# Mutations of a nanobody against endoribonuclease YbeY

The target was bacterial endoribonuclease YbeY: MALSFRNQQKIIPIDTRTLRKTQQRLLAALDCRNCELSVRIVDDAHIRRLNAQYRGIDRPTDVLAFPMREGAFAHLHPQLLGDIVISAETAQRQAHARRHSLTAELTHLLIHGTLHLLGYDHEISPVDARLMRAKERDLWRLVAPMVMVSAERQSPAPQRQPSTPGRQSEP

The starting nanobody, numbered sequentially, was: QLQLVESGGGLVQAGGSMRLSCAASGSIFGLMYGWHRQAPGKQRELVAAIQFGLTYYDDSVKGRFTISRDNTKNTVYLQMNSLKVEDTAVYYCARLRNGLLVGVDYWGQGTQVTVSS

Backbone model:
């Protein structure tokens, strides 16, 4: 199976079915339907351990991306994208602060993680940061109808506060 | 070593169309490729780039130029429509760092495009 999508936490209810379909649609839009990608939804304790192990930062974060497409031989297996790990608990806090649904926040984190697996990086130059943000918006527009319809009836009225969703280095 | 061979350049009248091809000596799947151009007396500038299904276009060519690829032929294309005299340049195929507009790993030799009024 090209996409492995697993919910490995029981603290926060999540709409795994919508999120799996969303990630599949992202891969299809990338002409990468047969690419190998692993997504795991975990709790804060789990992602904190990973963040400490791989980033040296002993605290939770919203998303970690583990690209398989790095190094001298990355071109040999370009279909092997890597792993995305998302904290459901951190995502819920961010969804509340940003006044959109948890499914919408998790979708933003999936898009962000996917672009990092492809090599996009907002910390290289201003031009590259603008590119990554533009592609995040393009991919969001592609999937928003399916995400917003399922969540829109449960969302509170938002107060808009700009918080750019494209983060790689986490607080 | 990666080889990039451009073809399809030449002379065309303003308002016309032209398609450039870039044949790569290895697989292009999932890798970022682009077209740069250098007009006389100007610096080389990125015109368009593609990686997977994601594209980038310079504002001067949006809506007129389309970048595409054929993974089975390891070929990247630039379809140029509604050509203007200011599109006159040498066009270079390039392999870029994945996901990034800055930094070119490999250049082609270039193909001349001349747009006459």

All structures were modelled, and computation rather than experiment decided whether a mutation strengthened, weakened or maintained binding.

## Glycine 30 to leucine

In the nanobody's CDR1 loop, glycine 30, whose backbone hydrogen-bonded to target Arg69, was changed to leucine. The mutation was predicted to diminish binding greatly, so the starting design remained the reference. No reliable complex emerged to show why.

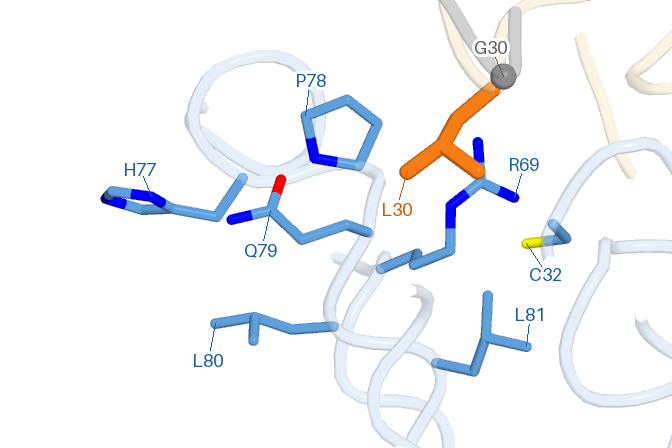
Glycine 30 to leucine, overlaid on the reference pose, with the old residue gray, the new one orange and target residues, including Arg69 and Pro78, blue. Here and below, any dashes link polar atoms that lie close in one sampled model; the text counts only contacts that most of the models share.

## Phenylalanine 52 to methionine and leucine 100 to asparagine

This mutant replaced Phe52 in CDR2, which lay against target Leu30, Cys32, Arg69 and Leu118, and Leu100 in CDR3, which met target Ile124 and Asp128. It was a poorer predicted binder and was dropped. Met52 retained only Cys32, Asn100 kept only Asp128, and nanobody Tyr56 lost target Leu131. Reduced nonpolar packing was a plausible cause, though neither mutation was isolated.

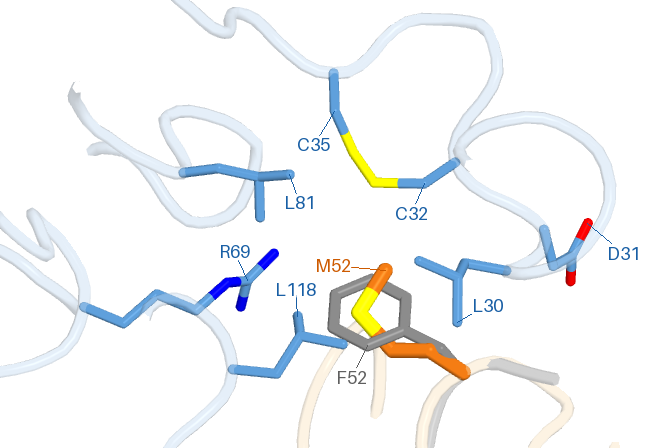
Phenylalanine 52 to methionine, with target Leu30, Cys32, Arg69 and Leu118.

## Glutamine 51 to aspartate and leucine 54 to arginine

Two CDR2 residues received charges: Gln51, which hydrogen-bonded to the backbone of target Leu118, and Leu54, which touched target Leu30, Tyr120 and Lys135. The calculation strongly disfavored the pair, and the reference stood. The pose was uncertain, but aspartate lacks glutamine's hydrogen-bond donor, and arginine may have suited a largely nonpolar site beside a lysine poorly.

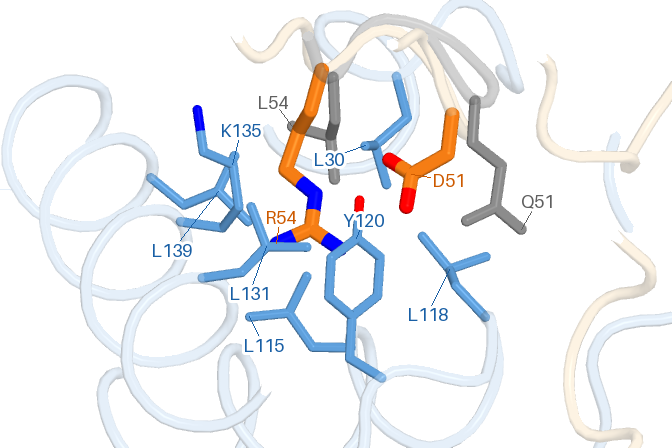
Glutamine 51 to aspartate and leucine 54 to arginine, overlaid on the reference pose near target Leu30, Leu118, Tyr120 and Lys135.

## Phenylalanine 52 to leucine

Nanobody Phe52, in contact with target Leu30, Cys32, Arg69 and Leu118, was next changed alone to leucine. This was predicted to boost binding, and the mutant became the reference. Leu52 kept Cys32 and Leu118. Since it touched less of the target, the benefit may have come from the better fit of a compact, branched side chain.

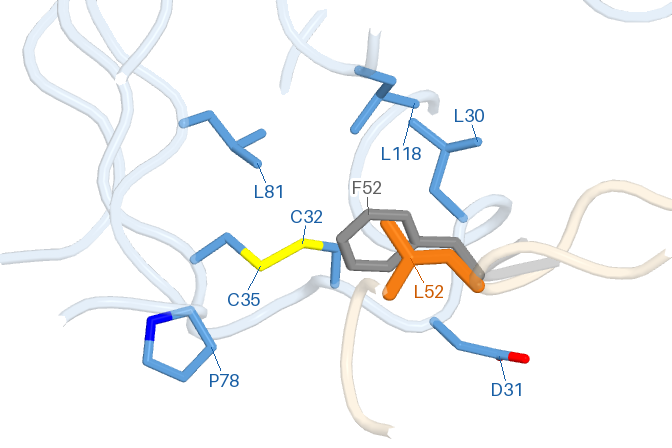
Phenylalanine 52 to leucine, with target Leu30, Cys32 and Leu118.

## Glutamine 51 to phenylalanine and tyrosine 56 to methionine

These CDR2 mutations replaced Gln51, the partner of the target's Leu118 backbone, and Tyr56, which rested on helical target residue Leu131. Together they were computed to be highly unfavorable and were discarded. The nanobody could not be placed reliably. Removing either the hydrogen-bonding amide or the tyrosine ring could have contributed.

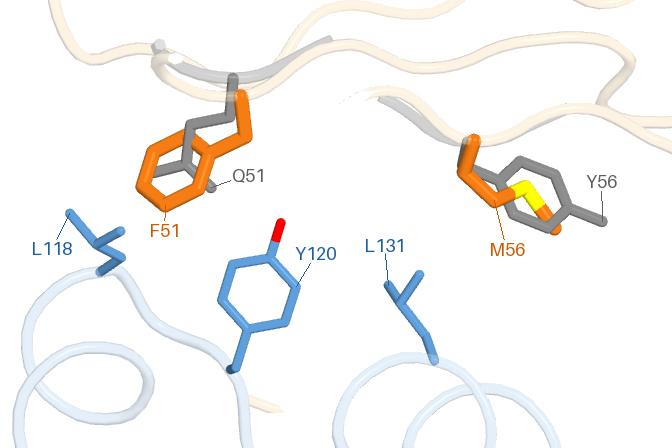
Glutamine 51 to phenylalanine and tyrosine 56 to methionine, overlaid on the reference pose beside target Leu118, Tyr120 and Leu131.

## Glycine 53 to alanine

Alanine added a methyl group at Gly53 in CDR2, which shared a backbone-to-backbone hydrogen bond with target Leu30. The calculation favored this mutant, making it the new reference. Ala53 preserved the bond and also packed against Leu30, so the methyl probably covered a little more of that helix without disturbing the backbone pairing.

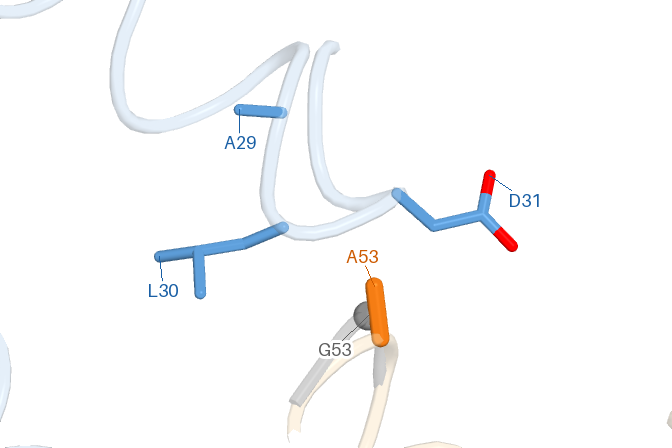
Glycine 53 to alanine, with target Ala29, Leu30 and Asp31.

## Leucine 31 to glutamate and valine 102 to leucine

Of the two residues replaced here, Leu31 in CDR1 had no persistent target contact, while Val102 in CDR3 grazed target Ile124, Ser125, Val127 and Asp128. The combination was expected to hurt binding severely and was not kept. Without a dependable pose, the cause remained unclear, and either the added charge or the added bulk could have mattered.

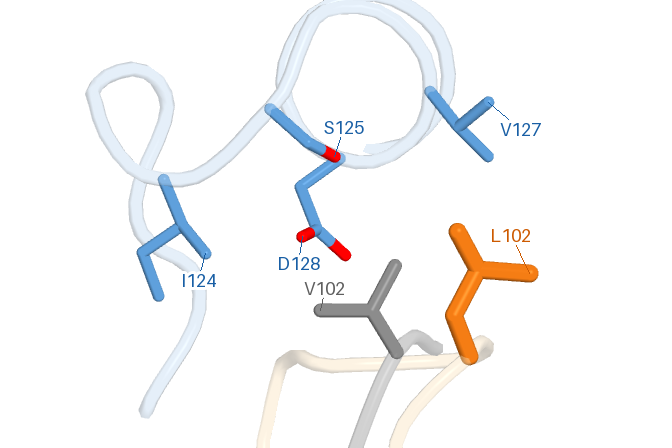
Valine 102 to leucine, with target Ile124, Ser125, Val127 and Asp128.

## Tyrosine 56 to asparagine

Nanobody Tyr56, lying against target Leu131, was exchanged for asparagine. The result was a far poorer predicted binder, and tyrosine stayed. Asn56 still reached Leu131, so no lost partner explained the drop. A small polar amide may simply have covered the leucine less effectively than an aromatic ring.

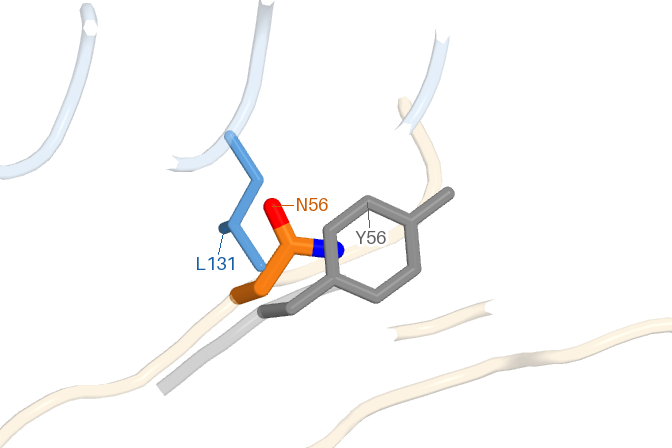
Tyrosine 56 to asparagine, with target Leu131.

## Glycine 99 to valine

Valine replaced Gly99 in CDR3, which lightly brushed target Leu118, Gly119, Tyr120 and Leu131. The mutation was strongly disfavored by the calculation and was set aside. No well-defined complex resulted. A branched side chain may have crowded the target or restricted the nanobody's loop.

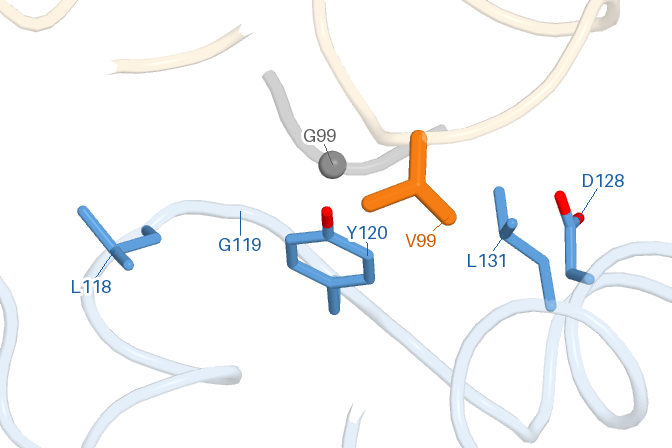
Glycine 99 to valine, with target Leu118, Gly119, Tyr120 and Leu131.

## Glycine 30 to arginine and glycine 103 to isoleucine

Side chains were added at Gly30 in CDR1 and Gly103 in CDR3, neither of which touched the target consistently in the current reference. The pair was expected to help binding, and both mutations joined Leu52 and Ala53 in the reference.

Arg30 hydrogen-bonded to the backbone of Pro78 in a target loop, while Ile103 only skimmed target Ile124. Nanobody Leu101 also gained packing with target Val127, and Val102 with target Ser125. The new bond, a better-seated CDR3 or both could have been responsible. Arginine's long reach and polar tip might explain why it was accommodated where leucine was not, although leucine was tried in a different background.

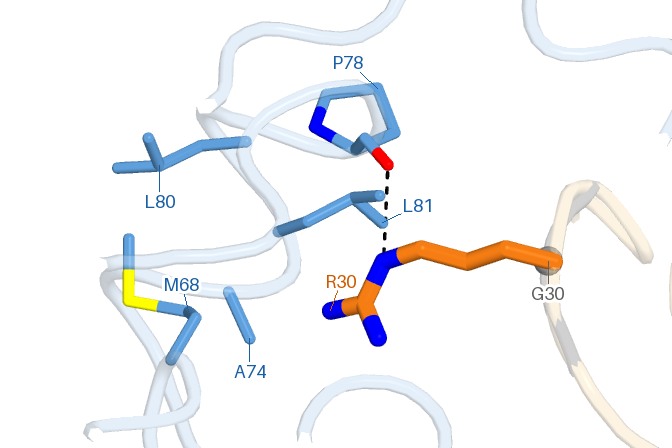
Glycine 30 to arginine, with target Met68, Ala74, Pro78, Leu80 and Leu81.

## Glycine 99 to phenylalanine

Nanobody Gly99, still in glancing contact with target Leu118, Gly119, Tyr120 and Leu131, was changed to phenylalanine. This was predicted to diminish binding sharply, and glycine was retained. As with valine, the binding mode was unresolved, suggesting that the nearby nonpolar residues offered no usable pocket.

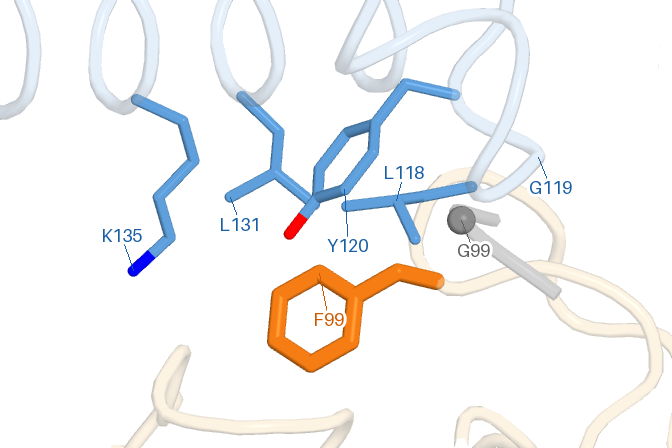
Glycine 99 to phenylalanine, with target Leu118, Tyr120, Leu131 and Lys135.

## Arginine 95 to tyrosine

At the base of CDR3, tyrosine replaced Arg95, which made only marginal contact with target Glu70. The mutation was computed to be very unfavorable and went no further. It gave no trustworthy pose, and so faint a contact hardly explained the loss. Arginine may have supported the loop or supplied a longer-range attraction to the glutamate.

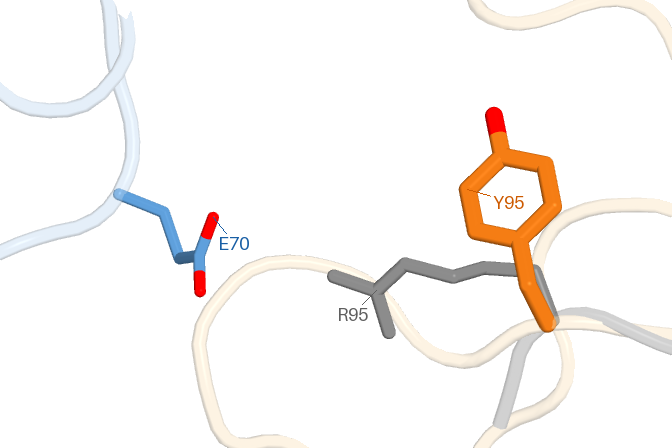
Arginine 95 to tyrosine, overlaid on the reference pose near target Glu70.

## Valine 102 to asparagine

Nanobody Val102, now seated against target Ser125 and Asp128, became asparagine. The calculation disfavored the mutant, leaving the reference unchanged. Asn102 only grazed Ser125, Val127 and Asp128, and nanobody Leu100 lost its packing with target Asp121. Despite the polar surroundings, valine's compact shape seemed to hold this part of CDR3 in place better.

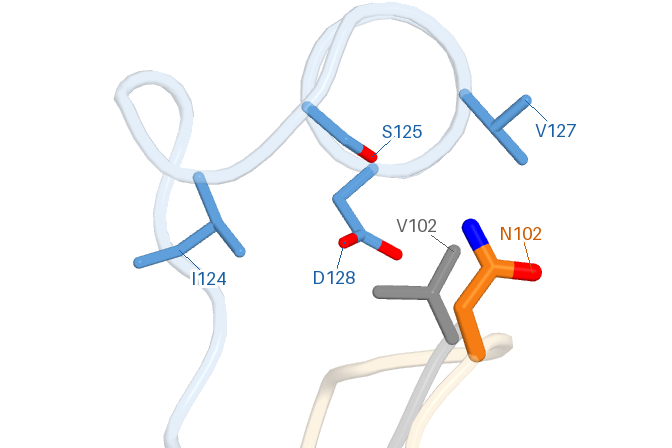
Valine 102 to asparagine, with target Ile124, Ser125, Val127 and Asp128.

## Glycine 99 to threonine

Threonine put a polar side chain at nanobody Gly99, which just reached target Leu118, Gly119, Tyr120 and Leu131. The mutant was a much poorer predicted binder and was rejected. Again no reliable pose was found. With aliphatic, aromatic and polar replacements faring alike, the likely constraint was space or a backbone conformation suited to glycine.

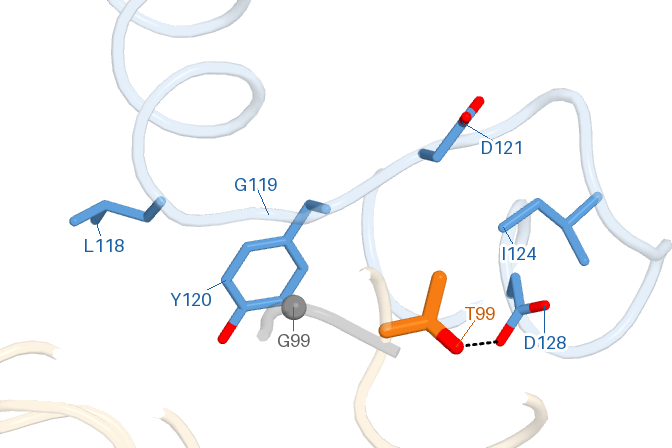
Glycine 99 to threonine, with target Leu118, Gly119, Tyr120 and Asp121.

## Phenylalanine 29 to tryptophan

In CDR1, Phe29, nestled against target Cys35, Pro78 and Gln79, was enlarged to tryptophan. This was expected to hurt binding greatly, so phenylalanine remained. Trp29 kept the same partners, but nanobody Leu52, Leu101 and Val102 lost packing with target Leu30, Val127 and Asp128, respectively. The larger ring may have shifted the whole nanobody, loosening distant contacts.

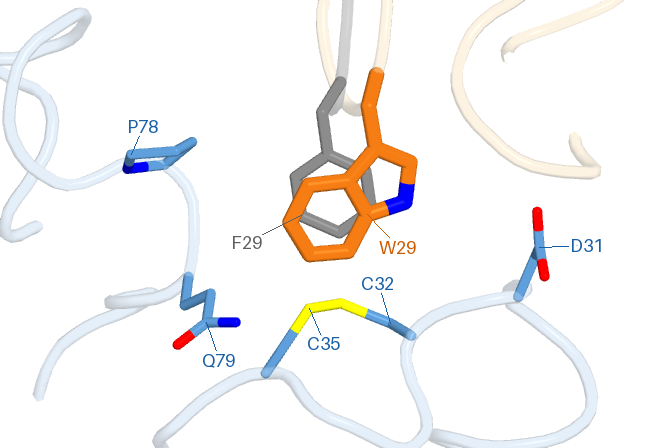
Phenylalanine 29 to tryptophan, with target Cys35, Pro78 and Gln79.

## Leucine 54 to isoleucine

Nanobody Leu54, which in this reference touched target Leu30 and Tyr120, was swapped for its isomer. The mutation was computed to be unfavorable and was not adopted. Ile54 kept both partners and added target Lys135, and nanobody Gln51 gained a hydrogen bond and packing with Tyr120, but Leu52 lost target Leu30. These contacts did not readily explain the outcome, though branching nearer the backbone may have strained CDR2.

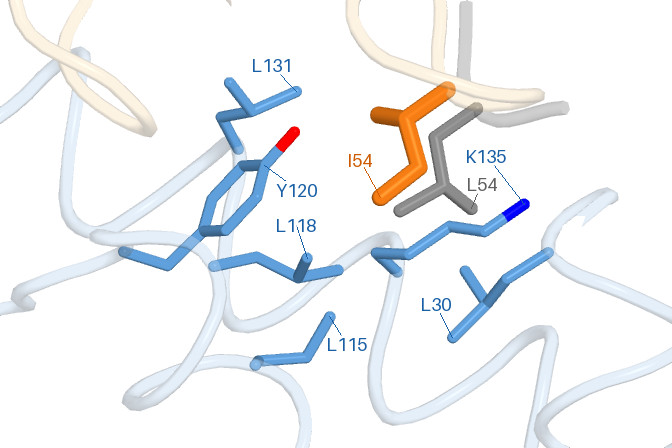
Leucine 54 to isoleucine, with target Leu30, Leu118, Tyr120 and Lys135.

## What the predictions favored against YbeY

The best design combined glycine 30 to arginine, phenylalanine 52 to leucine, glycine 53 to alanine and glycine 103 to isoleucine. It was a far better predicted binder than the start, with a confidently modelled interface.

Its sequence was: QLQLVESGGGLVQAGGSMRLSCAASGSIFRLMYGWHRQAPGKQRELVAAIQLALTYYDDSVKGRFTISRDNTKNTVYLQMNSLKVEDTAVYYCARLRNGLLVIVDYWGQGTQVTVSS

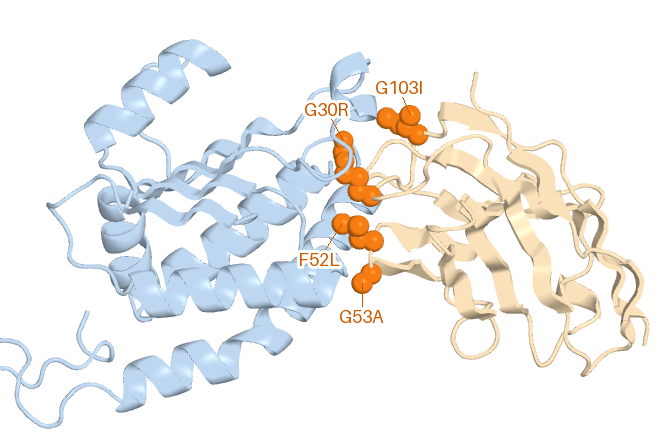
The final complex, with YbeY pale blue, the nanobody pale orange and the side chains that differ from the start as orange spheres.

In CDR2, the predictions favored modestly sized nonpolar side chains against target Leu30, Cys32, Leu118 and Tyr120: leucine at 52 and 54 and alanine at 53. They also preferred tyrosine at 56, over target Leu131. Polar links surrounded this patch, from Gln51 to the target's Leu118 backbone, from the Thr55 backbone to target Lys135, and from framework Arg69 to target Asp31 in a salt bridge.

In CDR1, the preferred residues were Phe29, against target Cys35, Pro78 and Gln79, and the hydrogen-bond donor Arg30, assessed only together with Ile103. In CDR3, the predictions favored keeping Arg95 and Gly99. Asn98 hydrogen-bonded to target Glu70, while the aliphatic Leu100, Leu101 and Val102 lay along the target between Asp121 and Leu131.

The calculations argued against the side chains tried at 99, a larger ring at 29, leucine at 30, isoleucine at 54, tyrosine at 95 and asparagine at 56 or 102. Both double mutants lacking Gln51 were also strongly disfavored. Overall, predicted binding seemed to depend more on side-chain fit and loop shape than on how many target residues were touched.